Q: The target is the XisI protein from an Armatimonadota bacterium, possibly just one domain of it: MRLRLQILERVLCECARFYADPQKYQTVTVFDREGGHYLLLEQGWDGFKRIRRTWVHVDLLEDKFWIQQDETQDGIAVELMAAGVPKERIVLAFQHPSRRQYGEFAAA

The starting design is an 81-residue minibinder: PSVAEMARMIMDAGDERHHGLSKDEQSEVRKRYREYTVLVREGNLEEVPKLVEGMSPEAATALTLDMIAAALQRLAEALAQ

Where do they meet?

A: Binder helices 1, 2 and 4 face a largely helical site. One stretch of the target supplies Arg10, Glu14, Arg17, Phe18 and Tyr19, mixing charges with aromatic rings. Another supplies the acidic Asp74 and Glu79, along with Val78 and Ala82. All structures and outcomes here are computed predictions, not measurements. Each step edits the incumbent, the best design so far, and is judged against it.

Q: True or false: p.Met11Ala would boost predicted affinity.

A: False; it falls sharply. Met11, on binder helix 1, rests against target Arg17, and with alanine the binder has no reliable placement. A methyl group is probably too short to cover the arginine's hydrocarbon stem.

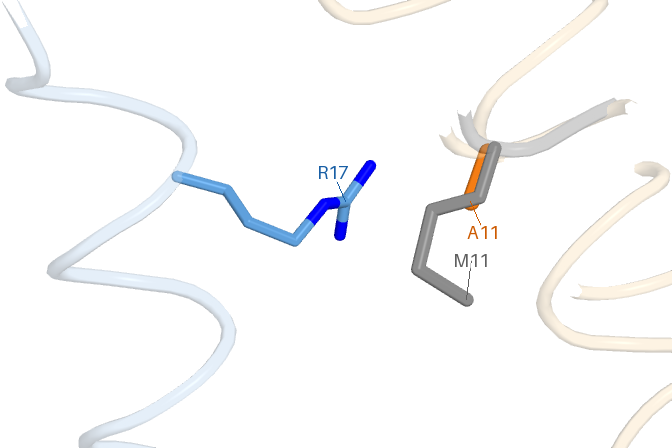
The p.Met11Ala variant is laid onto the earlier pose near target Arg17, with the old side chain gray, the new one orange and target residues blue. Only one of the repeated predictions is pictured each time, with dashes for its possible hydrogen bonds; the text counts only contacts that most of the models share.

Q: Does p.Gly20Gln improve binding?

A: Yes, predicted binding improves greatly, and this becomes the incumbent. Neither residue keeps a steady hold on the target, though neighboring binder His19 gains contact with target Ala20. Replacing a flexible glycine may stabilize helix 1, but the contacts alone hardly explain so large a gain.

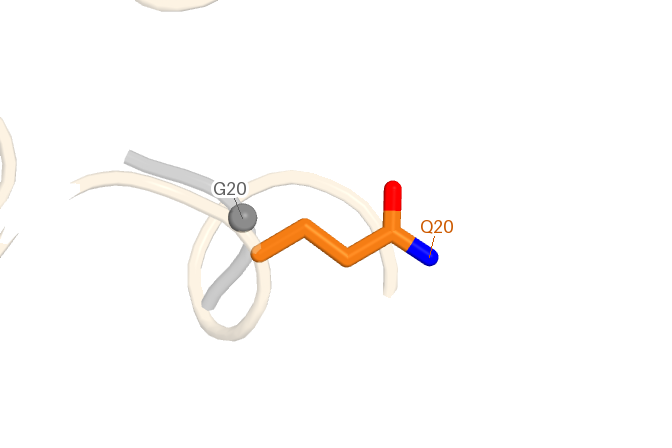
The p.Gly20Gln edit is shown, with no target residue near enough to draw.

Q: Is p.His18Phe predicted to improve on the incumbent?

A: No, it is a large setback. Binder His18, on helix 1, lies against target Phe18 and hydrogen-bonds to its backbone. Phenylalanine's ring cannot make that bond, which may be why the variant's docking becomes uncertain.

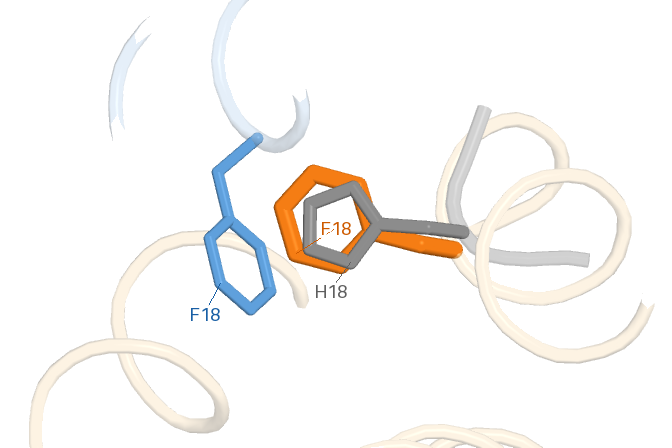
The binder's p.His18Phe edit appears beside target Phe18.

Q: What happens to binding with p.Arg41Gln?

A: It is predicted to drop steeply. Arg41, on binder helix 2, hydrogen-bonds to the backbone of target Ala82 and touches Gly84. Glutamine only grazes that stretch, and binder Arg34 loses its packing against target Glu79. Arginine's reach and charge plausibly suit the exposed carbonyls where this target helix ends.

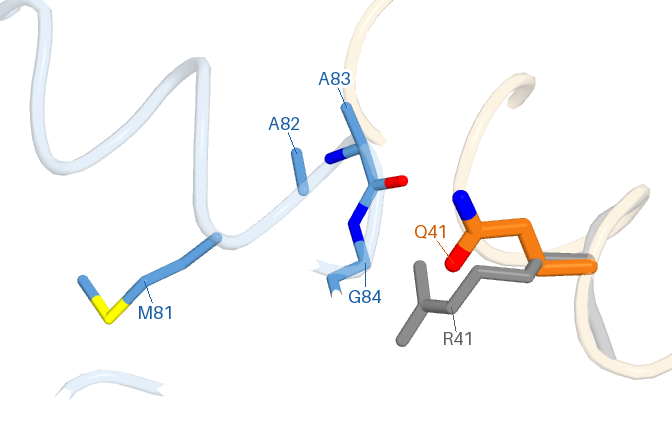
The p.Arg41Gln edit is shown with target Met81, Ala82, Ala83 and Gly84.

Q: True or false: p.Val38Ala would raise computed affinity.

A: False; it goes down. Val38, on binder helix 2, sits against target Ala82, which alanine scarcely reaches. Binder Arg30 also loses a hydrogen bond to target Gln73. Facing such a small target residue, the binder apparently has to supply the bulk.

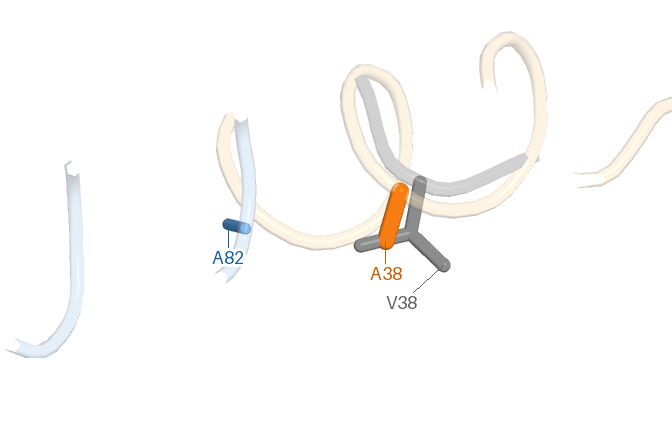
The p.Val38Ala edit appears beside target Ala82.

Q: Does p.Arg74Asp improve binding?

A: Yes, in the prediction, and it joins p.Gly20Gln in the incumbent. Arg74, on binder helix 4, has no consistent target partner, whereas aspartate forms a salt bridge with target Arg10. That arginine also gains a hydrogen bond to the backbone of binder Ala70 and contact with binder Gln73. The charge reversal probably turns repulsion into attraction.

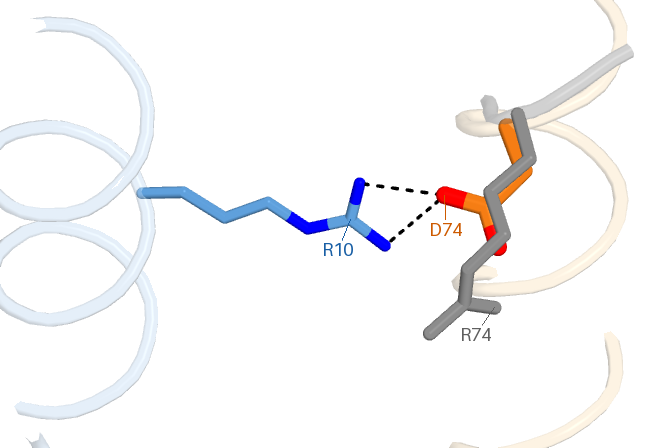
The p.Arg74Asp edit is shown with target Arg10.

Q: On this new incumbent, is p.His18Phe predicted to be an improvement?

A: No, it is again far worse. The new ring does meet target Phe18, but the backbone hydrogen bond is gone. Packing is also lost between binder Arg34, Asp66 and Gln73 and target Glu79, Phe18 and Arg10, respectively. Both attempts suggest that aromatic contact cannot replace histidine's smaller, polar ring.

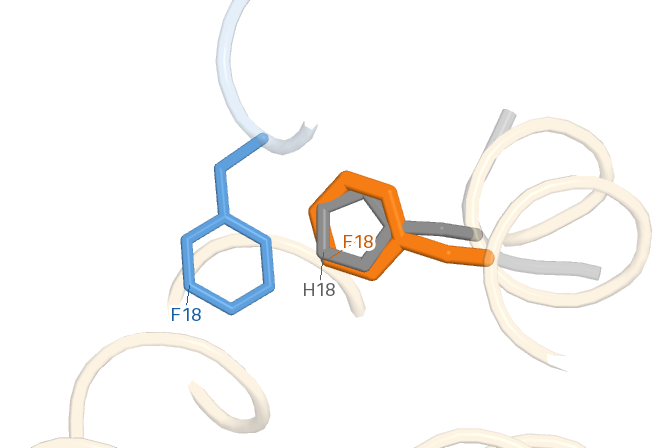
The binder's p.His18Phe edit is drawn with target Phe18.

Q: What happens to binding with p.Arg34Lys?

A: It is expected to fall sharply. Arg34, on binder helix 2, bridges to target Asp74 and Glu79 while lying against Val78 and Ala82. With lysine, no dependable complex emerges. The charge is unchanged, so arginine's broad, forked tip is probably what lets it engage both acids.

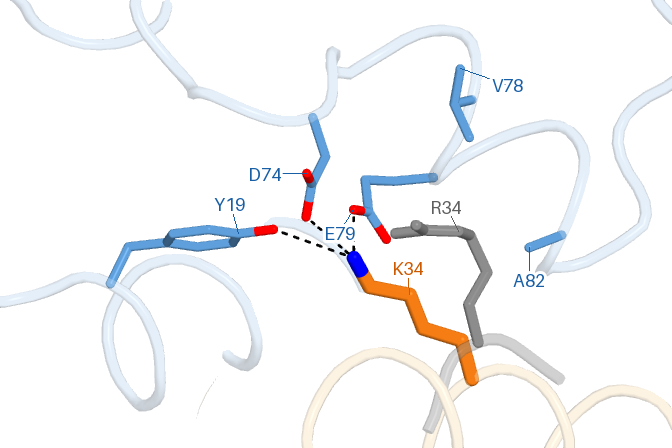
The p.Arg34Lys edit appears among target Tyr19, Asp74, Val78, Glu79 and Ala82.

Q: True or false: p.Met11Glu would boost modelled affinity.

A: False; it decreases. Like methionine, glutamate leans on target Arg17, but it gains no salt bridge despite the opposite charge. Together with the alanine result, this suggests that binder position 11 benefits from both length and nonpolar character.

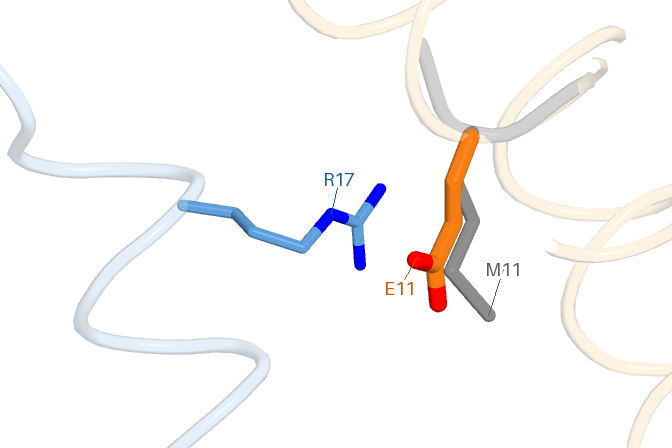
The p.Met11Glu edit is shown beside target Arg17.

Q: Does p.Gln73Tyr improve binding?

A: No, predicted binding is much worse. Binder Gln73, on helix 4, rests against target Arg10, and tyrosine leaves the binder's position unresolved. The large, rigid ring may crowd that arginine.

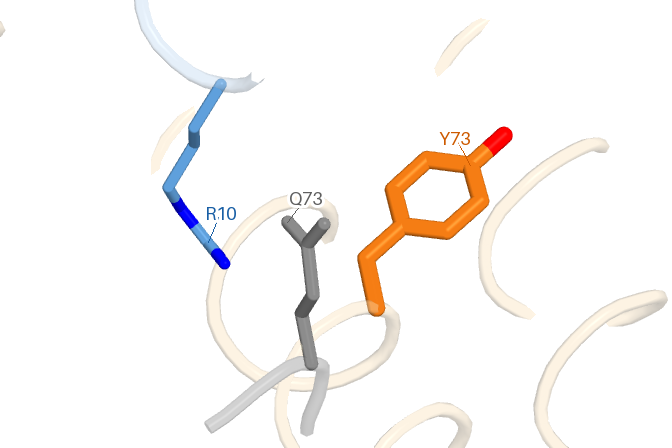
The p.Gln73Tyr edit appears with target Arg10.

Q: Is p.Arg34Tyr predicted to beat the incumbent?

A: No, it falls far behind, without a trustworthy bound arrangement. Tyrosine cannot reproduce the salt bridges to target Asp74 and Glu79. Given the lysine result, this position seems to need arginine's charge and shape together.

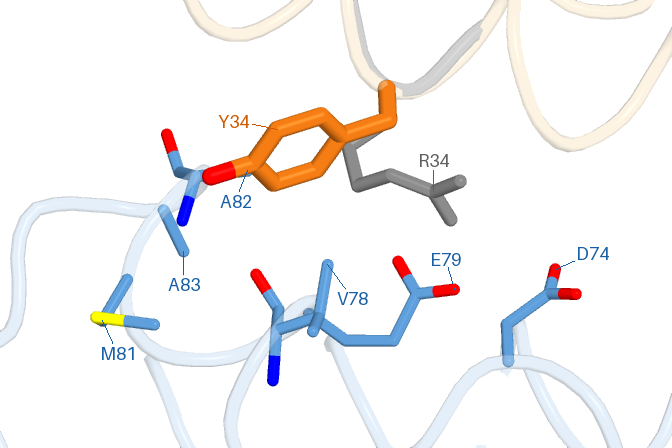
The p.Arg34Tyr variant is laid onto the earlier pose near target Asp74, Val78, Glu79 and Ala82.

Q: What happens to binding with p.Thr37Lys?

A: It is predicted to rise, and the edit is carried forward. Thr37, on binder helix 2, only brushes target Ala82 and Ala83. Lysine lies against Ala82 and forms a salt bridge with target Glu14. Its long stem and charged tip appear to link the two stretches of the site.

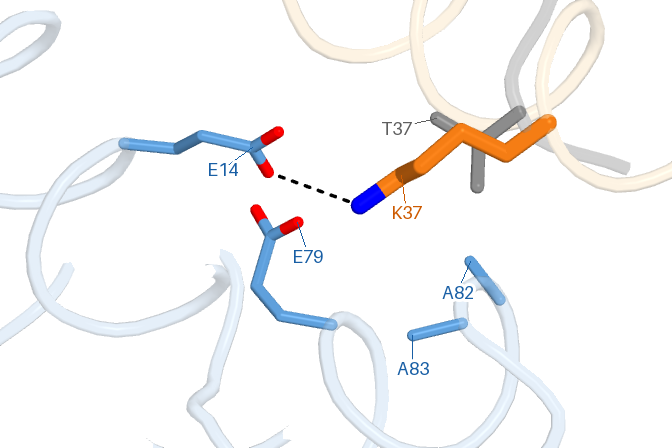
The p.Thr37Lys edit is shown with target Glu14, Glu79, Ala82 and Ala83.

Q: True or false: p.Tyr33Asp would increase predicted affinity.

A: False; it drops greatly. Tyr33, on binder helix 2, hydrogen-bonds to target Glu14 and nestles against both Glu14 and Phe18. Aspartate merely skims Phe18. Binder Gln73 gains a hydrogen bond to target Arg10, but binder Arg30 loses its bonds to target Tyr19 and Asp74, and binder Asp66 its bridge to target Arg17. A short acid probably leaves a gap and repels Glu14.

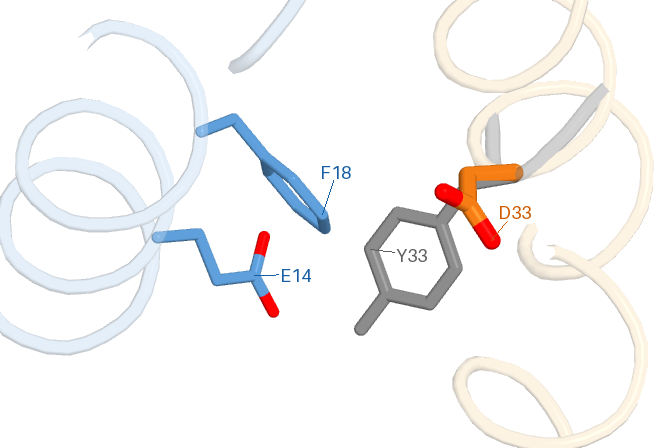
The p.Tyr33Asp edit appears with target Glu14 and Phe18.

Q: Does p.Asp74Glu improve binding?

A: No, the prediction is roughly neutral, so the incumbent keeps aspartate. Either acid bridges to target Arg10, suggesting that charge matters more here than length. An added hydrogen bond from binder Arg41 to the backbone of target Ala83 brings no clear benefit.

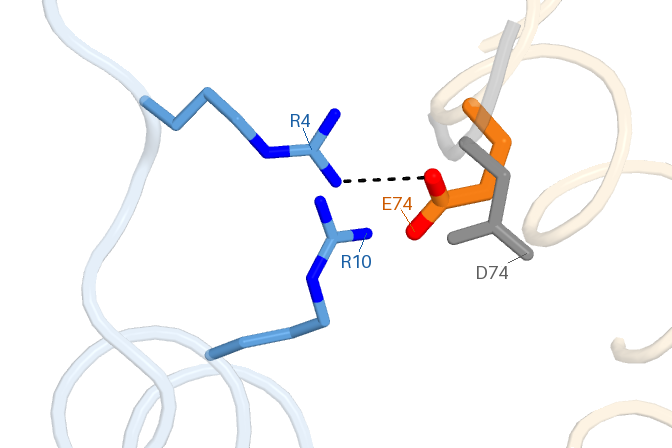
The p.Asp74Glu edit is shown with target Arg4 and Arg10.

Q: Is p.Arg30Glu predicted to be an improvement?

A: No, it is a major loss. Arg30, on binder helix 2, lies against target Phe18 and Tyr19, hydrogen-bonds to Tyr19 and pairs with target Asp74. The glutamate variant cannot be placed with confidence. It likely covers the rings less well and sets one negative charge against another.

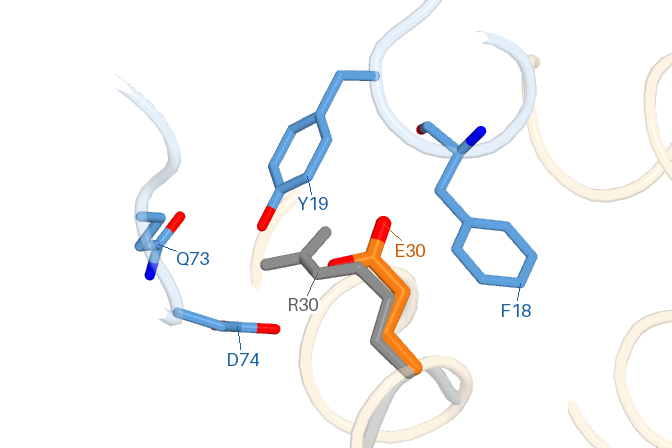
The p.Arg30Glu variant is laid onto the earlier pose near target Phe18, Tyr19, Gln73 and Asp74.

Q: What happens to binding with p.Gln73Val?

A: It is expected to stay about level, and glutamine remains. Valine preserves the contact with target Arg10, although binder Glu77 loses its salt bridge to that residue. Set beside tyrosine, this suggests that modest size matters more than polarity here.

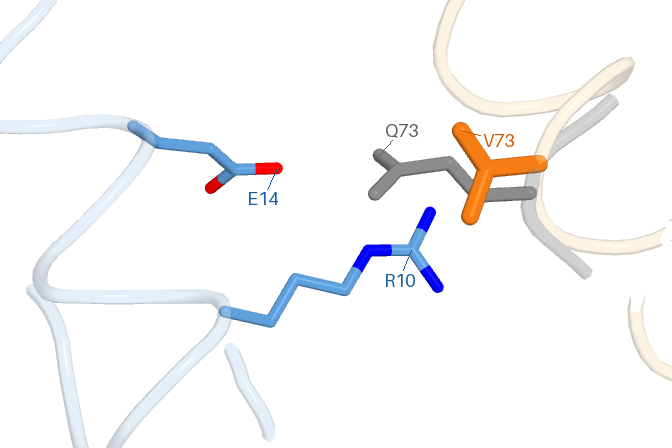
The p.Gln73Val edit appears with target Arg10 and Glu14.

Q: True or false: p.Tyr33Arg would boost computed affinity.

A: False; it falls steeply. Arginine makes a salt bridge with target Glu14 but gives up tyrosine's packing against Glu14 and Phe18. Binder Ala70 and Gln73 also lose their contacts with target Arg10. Since both charges fare badly at position 33, the ring's fit probably matters more than an ion pair.

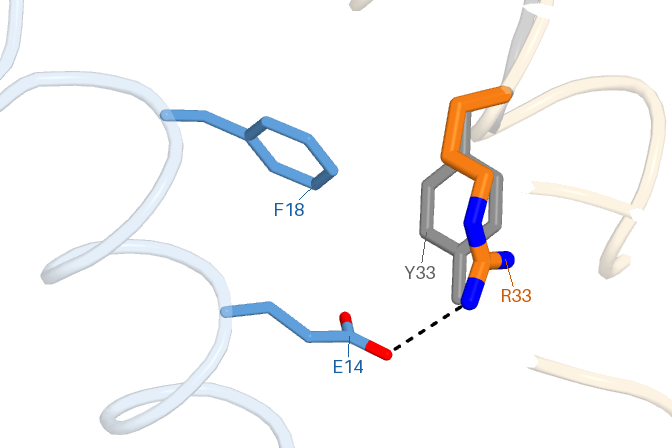
The p.Tyr33Arg edit is shown with target Glu14 and Phe18.

Q: Does p.Asp15Met improve binding?

A: No, predicted binding is about the same, and the incumbent stands. Asp15, on binder helix 1, both touches target Arg17 and forms a salt bridge with it. Methionine keeps only the packing, and binder Asp66 also loses its bridge to Arg17, while binder Arg41 gains a hydrogen bond to the backbone of target Ala83. That bond and the nonpolar contact may offset the lost ion pairs.

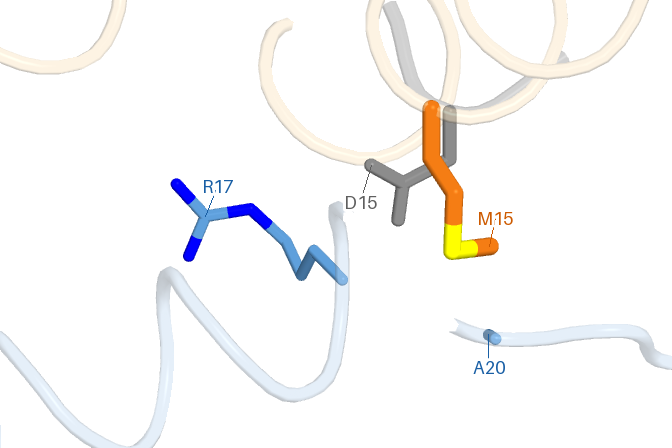
The p.Asp15Met edit appears with target Arg17 and Ala20.

Q: Is p.Lys37Ser predicted to improve on the incumbent?

A: No, it is a step backward. Serine loses the salt bridge to target Glu14 and makes only glancing contact with Ala82. Like the original threonine, it seems too short for this position.

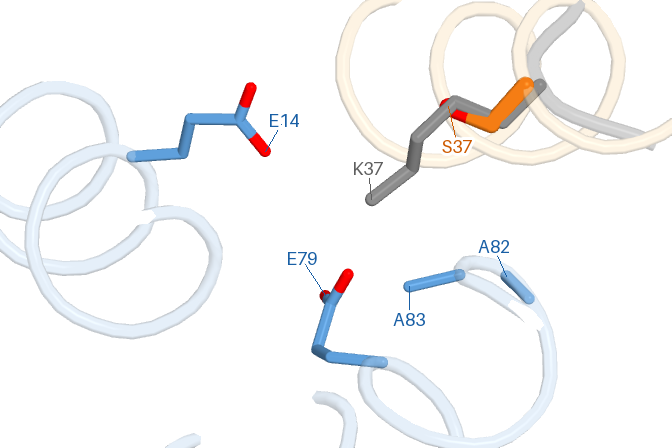
The p.Lys37Ser edit is shown with target Glu14, Glu79, Ala82 and Ala83.

Q: Which design comes out best overall?

A: The one carrying p.Gly20Gln+p.Thr37Lys+p.Arg74Asp. It is predicted to bind far better than the start, with a confidently modelled interface. Its sequence is: PSVAEMARMIMDAGDERHHQLSKDEQSEVRKRYREYKVLVREGNLEEVPKLVEGMSPEAATALTLDMIAAALQDLAEALAQ

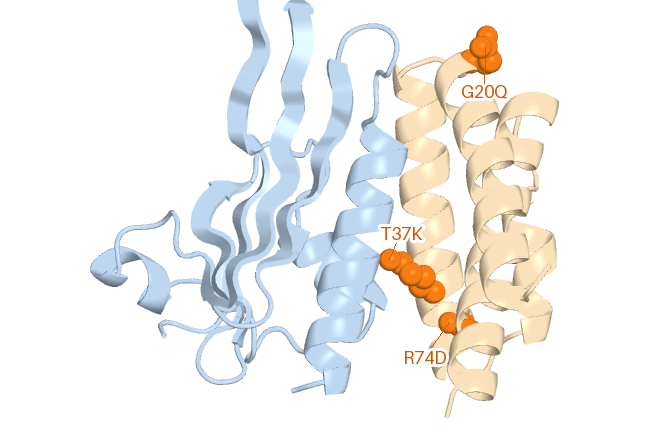
The final complex shows the target in pale blue and the binder in pale orange, with side chains that differ from the start as orange spheres.

Q: What does this target want from a binder?

A: On binder helix 2, the predictions favor long, positive side chains around an aromatic ring. Arg30 and Arg34 engage target Asp74, with Arg34 also reaching Glu79. Binder Lys37 pairs with target Glu14, and binder Arg41 meets the backbone of target Ala82. Binder Tyr33 fits against target Glu14 and Phe18, and valine is preferred to alanine at position 38.

On helix 4, they favor an acid of either length at 74 and a modestly sized residue at 73, both facing target Arg10. On helix 1, they favor a long nonpolar residue at 11 against target Arg17, histidine at 18 and glutamine over glycine at 20, while 15 accepts aspartate or methionine.

They disfavor shortening the side chains at 11, 37, 38 and 41, reversing the charge at 30 and putting a bulky ring at 73. Even swaps that look conservative, such as lysine at 34 or phenylalanine at 18, carry large predicted costs, and a new salt bridge at 33 does not make up for losing the tyrosine.